The target was a STAS/SEC14 domain-containing protein from Bacillota.

Target sequence: MLNRKSPGGSMFPYYYKGGEIHCLKFGSMYQRYDDFLKVMIAEEEFIRSTHKQLRVWVDFYKTDLKQEGLVVFVDFLLRIQEQLVKLSIVGLSFSNVYRCKKLLKKAGITLPVQFFKDPEDAKTWLVHERA

Starting antibody Fv, with each chain numbered sequentially (H: marks heavy-chain residues, L: light-chain residues, and target residues have no prefix): VH: QVQLVQSGAEVKKPGASVKVSCKASGYISPFDPIHWVRQAPGQGLEWMGRIYLVADYAKYAPRLQDRVTMTRDTSTSTVYMELSSLRSEDTAVYYCARDDRAVPMGYWGQGTTVTVSS VL: DVVMTQSPLSLPVTLGQPASISCKSSQSLLYDKGINYLHWFQQRPGQSPRRLIYKASRRDSGVPDRFSGSGSGTDFTLKISRVEAEDVGVYYCMQDFYDPLTFGQGTRLEIK

Structure prediction before any mutation:
């Protein structure tokens, strides 16, 4: 399979401990909200084009999300959730983890979602149930 | 409630360009694109492309990509479709249509008739 | 491009009788979770298209339950259990699984 880059800069396909995963690189946006929206739209278009069921982790390190940003992110997840097997999230503050969990529950997201501090744990969890 | 209001009918000569506007109100999601779909007289529907109101990102049908340009004005919630090098076969009703939370084309404009005649 | 083929192209129906419209795609529209990216639209005379059915079988808000969609993969059907006068118009299937988005040729429903 030929390697390519997603719009957010992640190698695709990417294999971690024998399992295919995809990273949504939404980190290092700080307060550049327009850049964040742009990459999310492009990643949605990319994910749709793969026609695959994906195990995804999201990196938010050094991206300062307000309530509005979290609402937009949850709406993004609602749009693609039928292509997601599992989702892990890193890089959110404790308060933003709490807000995100409330928004996910309100939205009725049913796919497995887990939050981690360490990206290695987030990736390991994505491939854990492969056997 | 979502509403799409399009600009009025146009009559053009072959070789000219036309620019049709579509103003959106009652916004739901920044991720719902607005599509352009045309219908020649007595014919079916042809997808021309899609554009996002909140980002400068558009995709075009390959058959039209050399002649179609879609732009947006975020401040007025308006998208535009411009078709250049017009031919008589471009005579059609041009619709804008917006997704409704990732379900395609849930809302439709009233249509804009473009007539290309010499 | 994915070719969407409808049959019949013309469908005269007696009022109160059922109607059935077939749509076949040149490629599978089925996703792993059982989701089909096939949608049905109605265009009444002189009006803009209106979405009736999305993801093969889900009725849009305000669509009467006499309309139903079924099928999977490459073969899809729109059924009207009892045709009413207001159902006159052209019906289109459309896929959004692949770019470019493509419509069927349309099925003209008429009352006989």
């Amino acid at each position: 399979m030929l390697n390519r880059k997603s719009p957010g800069g992640s190698m695709f396909p990417y294999y971690y401990k024998g399992g295919e995963i995809h990273c949504l690189k939404f980190g290092s946006m700080y307060q550049r909200y327009d850049d964040f929206l742009k990459v999310m739209i492009a990643e949605e278009e990319f994910i749709r084009s793969t026609h695959k069921q994906l195990r995804v982790w999201v990196d938010f390190y050094k991206t300062d999300l307000k309530q509005e940003g979290l609402v937009v992110f949850v709406d993004f997840l609602l749009r693609i959730q039928e292509q997601l097997v599992k989702l892990s999230i890193v890089g959110l503050s404790f308060s933003n983890v709490y807000r995100c969990k409330k928004l996910l529950k309100k939205a009725g997201i049913t796919l497995p979602v887990q939050f981690f501090k360490d990206p290695e744990d987030a990736k390991t969890w994505l491939v854990h149930e492969r056997a | 409630q979502v509403q799409l209001v399009q600009s009025g009918a146009e009559v053009k000569k072959p070789g000219a360009s036309v620019k049709v506007s579509c103003k959106a109100s009652g916004y739901i999601s920044p991720f719902d694109p607005i599509h352009w779909v045309r219908q020649a007289p007595g014919q079916g529907l042809e997808w021309m492309g899609r554009i996002y109101l909140v980002a400068d990102y558009a995709k075009y049908a390959p058959r039209l990509q050399d002649r179609v340009t879609m732009t947006r004005d975020t401040s007025t919630s308006t998208v535009y479709m411009e078709l250049s090098s017009l031919r008589s076969e471009d005579t059609a009703v041009y619709y804008c249509a917006r997704d409704d939370r990732a379900v395609p084309m849930g809302y439709w404009g009233q249509g804009t008739t473009v007539t290309v005649s010499s | 491009d994915v070719v969407m083929t409808q049959s019949p192209l013309s469908l005269p129906v007696t009022l109160g009788q059922p109607a059935s419209i077939s749509c076949k795609s040149s490629q599978s529209l089925l996703y792993d979770k059982g989701i089909n990216y096939l949608h049905w639209f109605q265009q009444r005379p002189g009006q803009s298209p209106r979405r009736l059915i999305y993801k093969a079988s889900r009725r849009d808000s305000g669509v009467p339950d006499r309309f139903s969609g079924s099928g999977s993969g490459t073969d899809f059907t729109l059924k009207i259990s009892r045709v009413e006068a207001e159902d006159v118009g052209v019906y289109y299937c459309m896929q959004d699984f692949y770019d470019p988005l493509t419509f069927g040729q349309g099925t003209r429903l008429e009352i006989k």

All structures and outcomes described here were predicted by a structural model, and none was verified by measurement.

## Step 1: L:Lys33

According to the structural model, tryptophan in place of L:Lys33 decreased binding to the target. The lysine, in CDR-L1, had only grazed Gln53, Gln81 and Glu82. Tryptophan lay against Lys52, Gln53, Glu82 and Gln83 and hydrogen-bonded to the Glu82 backbone. These richer contacts did not explain the loss, though covering polar residues with a large ring may have cost them favorable contact with water. The starting design remained the baseline.

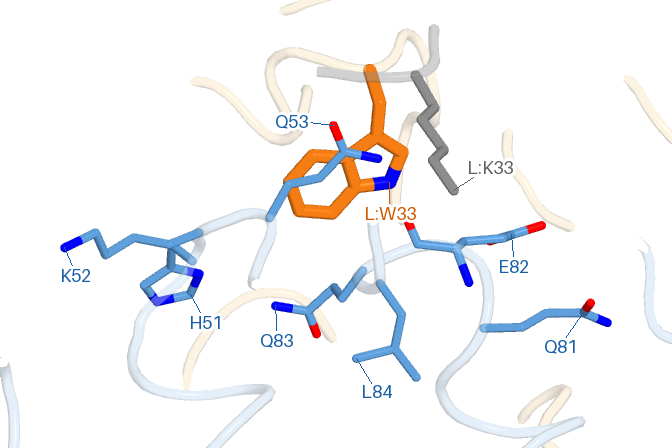
Tryptophan in place of L:Lys33 near Lys52, Gln53, Glu82 and Gln83, with the old side chain gray, the new one orange and target residues blue. Throughout, dashed lines are the polar contacts of just the one model drawn; some don't hold up in repeat predictions, and the text doesn't count them.

## Step 2: L:Tyr31

Phenylalanine in place of L:Tyr31 greatly enhanced predicted affinity. This CDR-L1 tyrosine had rested on His51, Lys52 and Gln83, with hydrogen bonds to Gln83 and the Lys52 backbone. Phenylalanine gave up those bonds, kept the packing and also reached Gln53. A hydroxyl must shed water to enter an interface, and here its bonds may not have repaid that cost. The edit was carried into the new baseline.

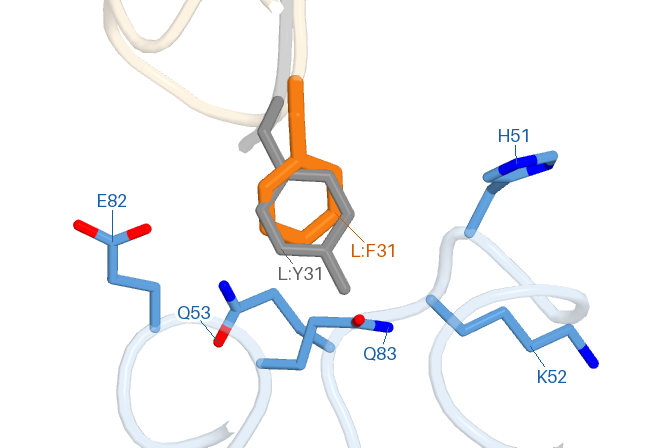
Phenylalanine in place of L:Tyr31, beside His51, Lys52, Gln53 and Gln83.

## Step 3: H:Pro33

When glutamine was introduced in place of H:Pro33, modelled binding declined sharply. The proline, in CDR-H1, had made only glancing contact with Arg79, and glutamine merely brushed Glu45 and Arg79, so the contacts offered little explanation. Because proline restricts the backbone, it may have held the neighboring loop residues in position against the target. The baseline kept its proline.

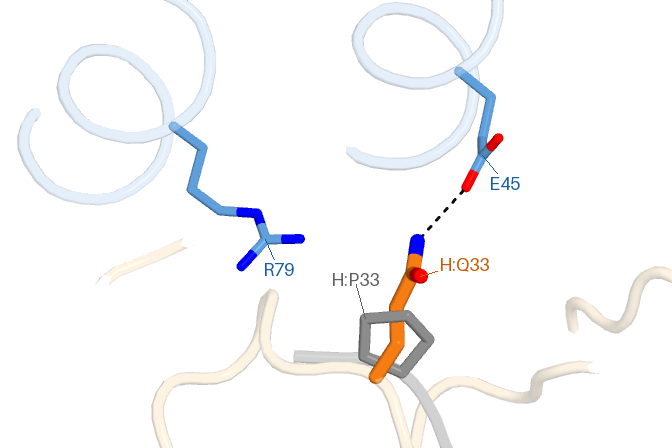
Glutamine in place of H:Pro33, with Glu45 and Arg79.

## Step 4: H:Val54 and L:Phe97

With glycine in place of H:Val54 and tyrosine in place of L:Phe97, the variant was, by the model's reckoning, a stronger binder than the baseline. In CDR-H2, glycine skimmed Leu37 and Ile41 much as valine had. In CDR-L3, tyrosine kept the ring contact with His51 and added a backbone hydrogen bond to it. Elsewhere, H:Pro30 settled against Leu37. This step alone could not assign the gain to either edit, and both joined the baseline.

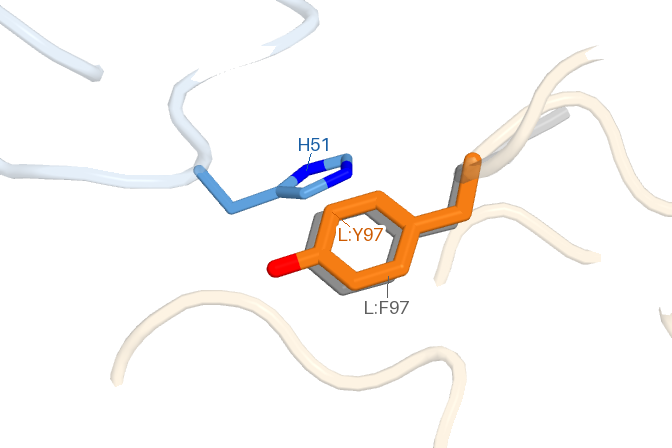
Tyrosine in place of L:Phe97, next to His51.

## Step 5: H:Tyr57

Alanine in place of H:Tyr57 greatly decreased binding, according to the model. The CDR-H2 tyrosine had lain across Ile41, Ala42 and Glu45 on a target helix. Alanine made no lasting contact, and H:Pro30 also lost its hold on Leu37. A methyl group was probably too small to cover the helix surface that the broad ring had occupied. The tyrosine was retained.

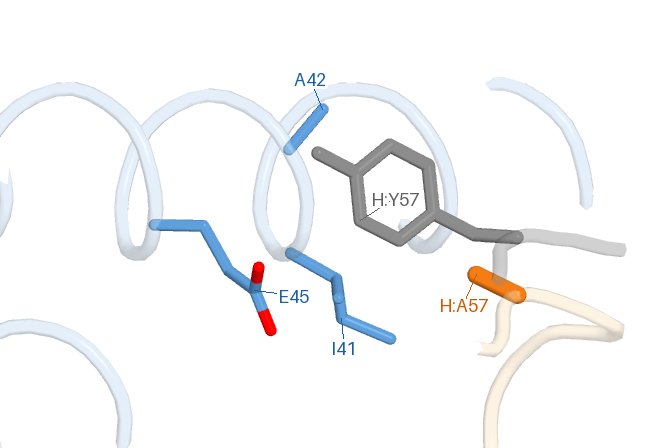
Alanine in place of H:Tyr57, with Ile41, Ala42 and Glu45.

## Step 6: L:Phe31

Putting tyrosine back in place of L:Phe31 reduced predicted affinity. In the baseline, phenylalanine touched His51, Lys52, Gln53, Glu82 and Gln83. Tyrosine traded the packing against Glu82 for hydrogen bonds to its backbone and to Gln53, while Glu45 gained a hydrogen bond from H:Tyr57 and a salt bridge from H:Lys59. As in step 2, extra polar bonds apparently did not make up for placing a hydroxyl at this site. Phenylalanine stayed.

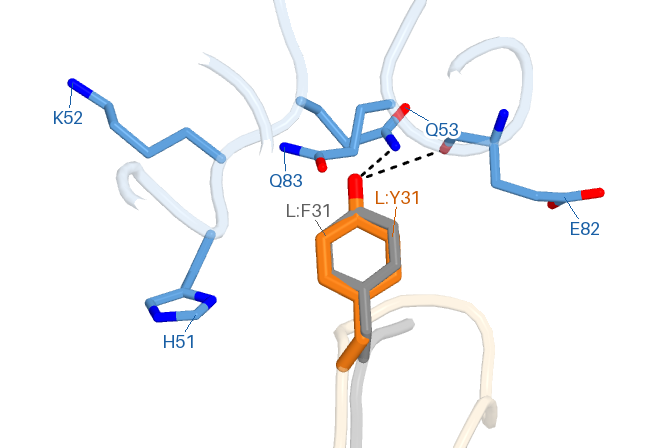
Tyrosine in place of L:Phe31, among His51, Lys52, Gln53, Glu82 and Gln83.

## Step 7: L:Phe31 again

When tryptophan went into the baseline in place of L:Phe31, computed binding fell steeply. The larger ring still met His51, Glu82 and Gln83 but lost Lys52 and Gln53, although H:Tyr57 and H:Lys59 again gained their bonds to Glu45. Taken with the tyrosine results, this suggested a site that suited a plain phenyl ring, with neither added bulk nor a polar group. The edit was dropped.

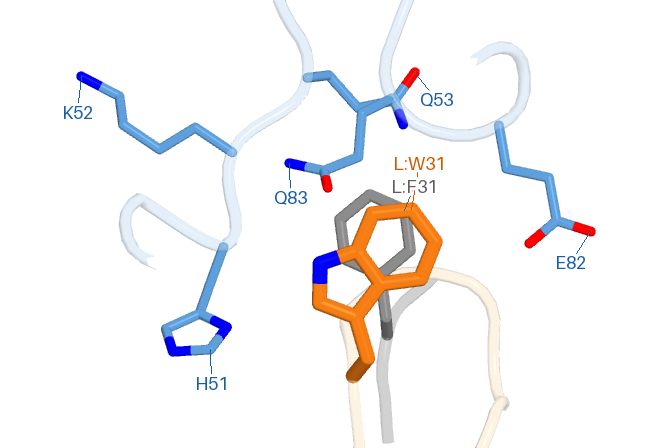
Tryptophan in place of L:Phe31, among His51, Lys52, Gln53, Glu82 and Gln83.

## Step 8: L:Asp99

By the model's reckoning, leucine in place of L:Asp99 made a weaker binder than the baseline. The CDR-L3 aspartate had sat close to Glu45, which is also negative, whereas leucine had no stable contact with the target. Relieving a repulsion would ordinarily help, so the contacts did not account for the result. Possibly a greasy side chain with nothing to cover was ill suited to these polar surroundings. Aspartate was kept.

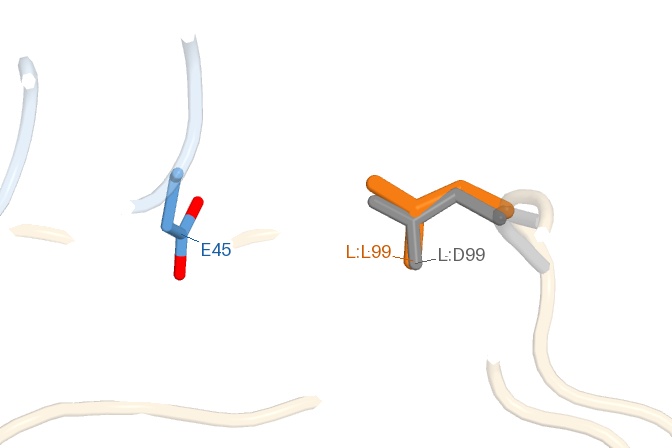
Leucine in place of L:Asp99, shown with Glu45.

## Step 9: H:Phe31

According to the model, methionine in place of H:Phe31 increased binding. This CDR-H1 phenylalanine had nestled among the helical residues Leu37, Met40, Ile41, Val72, Asp75, Phe76 and Arg79. Methionine no longer packed against Leu37 or Arg79 but kept the rest, along with a backbone hydrogen bond to Arg79. Meanwhile H:Pro30 gained contact with Val72, L:Asp32 met Gln53, and H:Asp99 formed a salt bridge with Arg79. The flexible side chain may have fitted this largely hydrophobic patch more easily, letting other loops settle. The edit entered the baseline.

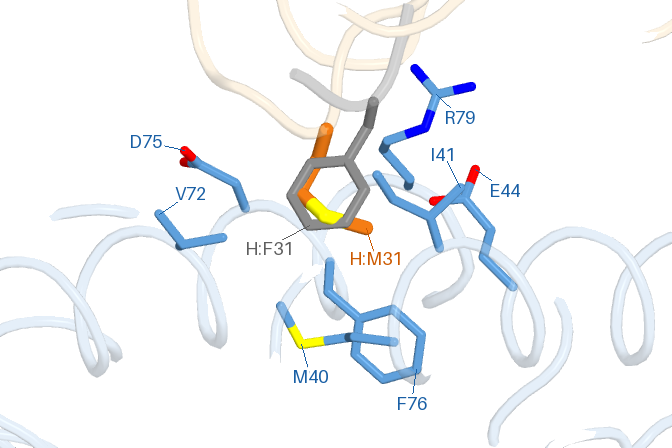
Methionine in place of H:Phe31, with Met40, Ile41, Val72, Asp75, Phe76 and Arg79.

## Step 10: L:Tyr97

Restoring phenylalanine in place of L:Tyr97 was about neutral for predicted affinity. Both rings leaned on His51, so the hydroxyl seemed dispensable. This hinted that the gain in step 4 had owed more to H:Gly54, although the baseline had changed in between. Tyrosine remained in place.

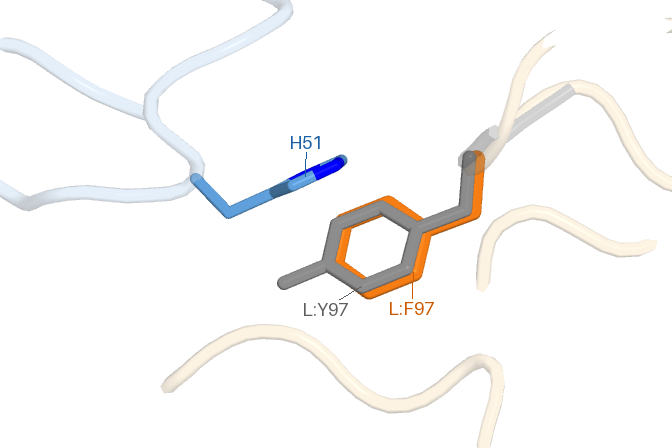
Phenylalanine in place of L:Tyr97, next to His51.

## Step 11: H:Asp32

When glutamate was introduced in place of H:Asp32, modelled binding held roughly steady. Either acid at this CDR-H1 position formed a salt bridge with Arg79. The long, flexible arginine could presumably accommodate an extra methylene in its partner while the charges stayed paired. The baseline kept aspartate.

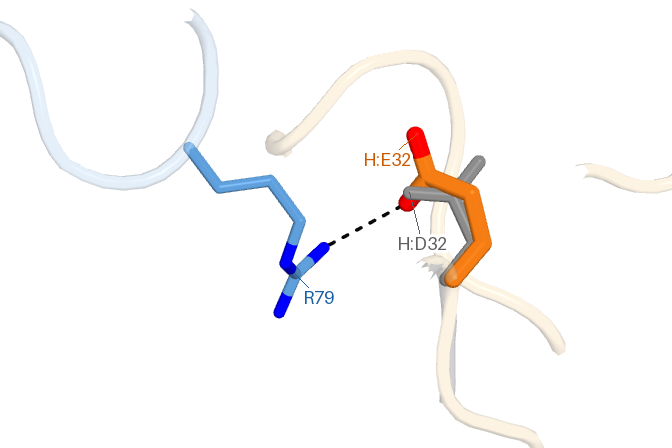
Glutamate in place of H:Asp32, beside Arg79.

## Step 12: H:Pro33 again

The variant with glutamate in place of H:Pro33 was, by the model's reckoning, a weaker binder than the baseline. Proline by now rested against Arg79. Glutamate preserved that contact and made salt bridges with Arg48 and Arg79, but also came near the negative Glu44 and Glu45. Repulsion may have offset the new attractions, though the loss of proline's rigidity was an explanation that fitted the glutamine result too. The edit was not kept.

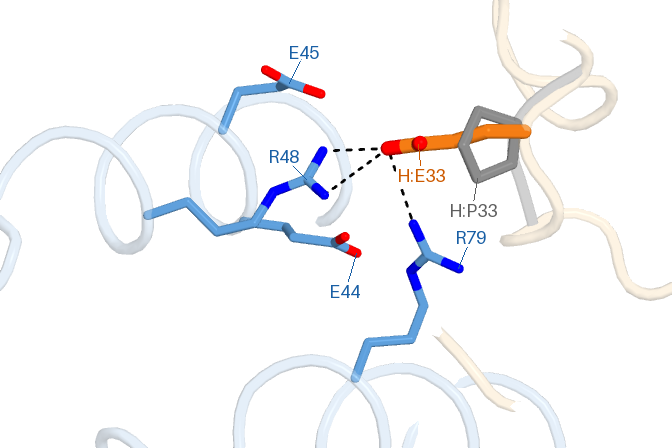
Glutamate in place of H:Pro33, with Glu44, Glu45, Arg48 and Arg79.

## Step 13: H:Arg50 and L:Asp99

According to the model, lysine in place of H:Arg50 together with asparagine in place of L:Asp99 left binding essentially unaffected. In CDR-H2, lysine maintained the salt bridge to Glu45 without arginine's close approach to the positive Arg48. Asparagine removed the like charge near Glu45 and scarcely touched it. L:Asp96 gained a salt bridge and a backbone hydrogen bond to Arg48, while H:Tyr52 stopped packing against Glu45. Gains and losses may have cancelled, and neither edit was carried forward.

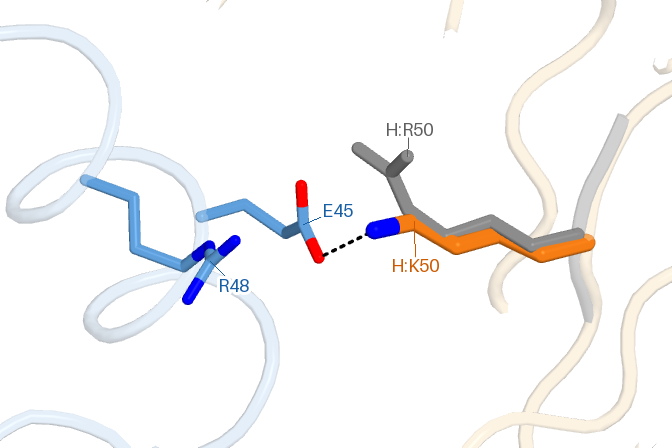
Lysine in place of H:Arg50, with Glu45 and Arg48.

## Step 14: H:Tyr27 and L:Arg58

Threonine in place of H:Tyr27, combined with phenylalanine in place of L:Arg58, was roughly neutral for computed affinity. The CDR-H1 tyrosine had hydrogen-bonded to Asp75 and the CDR-L2 arginine had grazed Glu82, but neither replacement engaged the target consistently. H:Met31 shifted its packing from Asp75 to Arg79, and H:Asp99 lost its salt bridge to Arg79. Both edited positions appeared peripheral, unless opposing effects had masked each other. The baseline was unchanged.

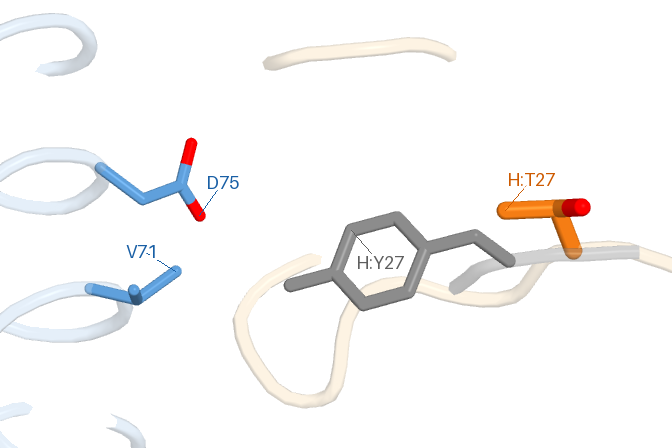
Threonine in place of H:Tyr27, shown with Val71 and Asp75.

## The resulting design

The best design overall was the baseline set in step 9, which was predicted to bind far better than the start, with a confidently modelled interface. It carried phenylalanine in place of L:Tyr31, glycine in place of H:Val54, tyrosine in place of L:Phe97 and methionine in place of H:Phe31.

Final sequence: VH: QVQLVQSGAEVKKPGASVKVSCKASGYISPMDPIHWVRQAPGQGLEWMGRIYLGADYAKYAPRLQDRVTMTRDTSTSTVYMELSSLRSEDTAVYYCARDDRAVPMGYWGQGTTVTVSS VL: DVVMTQSPLSLPVTLGQPASISCKSSQSLLFDKGINYLHWFQQRPGQSPRRLIYKASRRDSGVPDRFSGSGSGTDFTLKISRVEAEDVGVYYCMQDYYDPLTFGQGTRLEIK

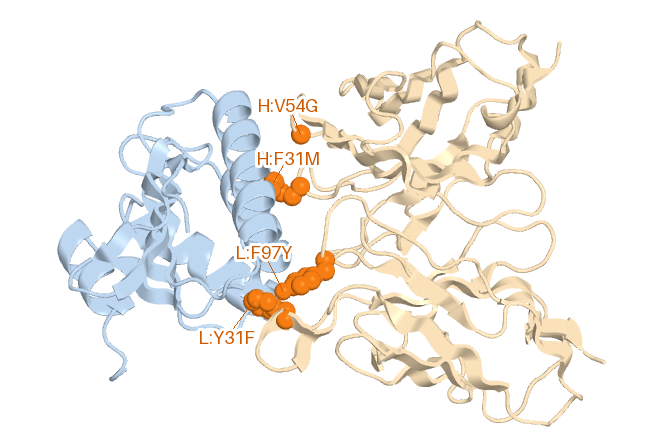
The whole final complex, with the target pale blue, the binder pale orange and side chains that differ from the start as orange spheres.

## What the predictions favored

The predictions favored closely fitting side chains at three sites: methionine at H:31 against the hydrophobic surface of Met40, Ile41, Val72 and Phe76; a broad ring such as H:Tyr57 over Ile41, Ala42 and Glu45; and phenylalanine at L:31, between the His51 loop and Glu82 and Gln83. They also favored proline at H:33 and, less certainly, glycine at H:54. Either phenylalanine or tyrosine served at L:97 against His51.

Complementary charges surrounded these sites, with either acid at H:32 facing Arg79 and a basic residue at H:50 facing Glu45. The changes to avoid were a hydroxyl or extra bulk at L:31, trimming H:Tyr57 to alanine, replacing H:Pro33, and putting tryptophan at L:33 or leucine at L:99. Added hydrogen bonds and salt bridges often accompanied weaker predicted binding, so against this target, side-chain fit appeared to be the better guide.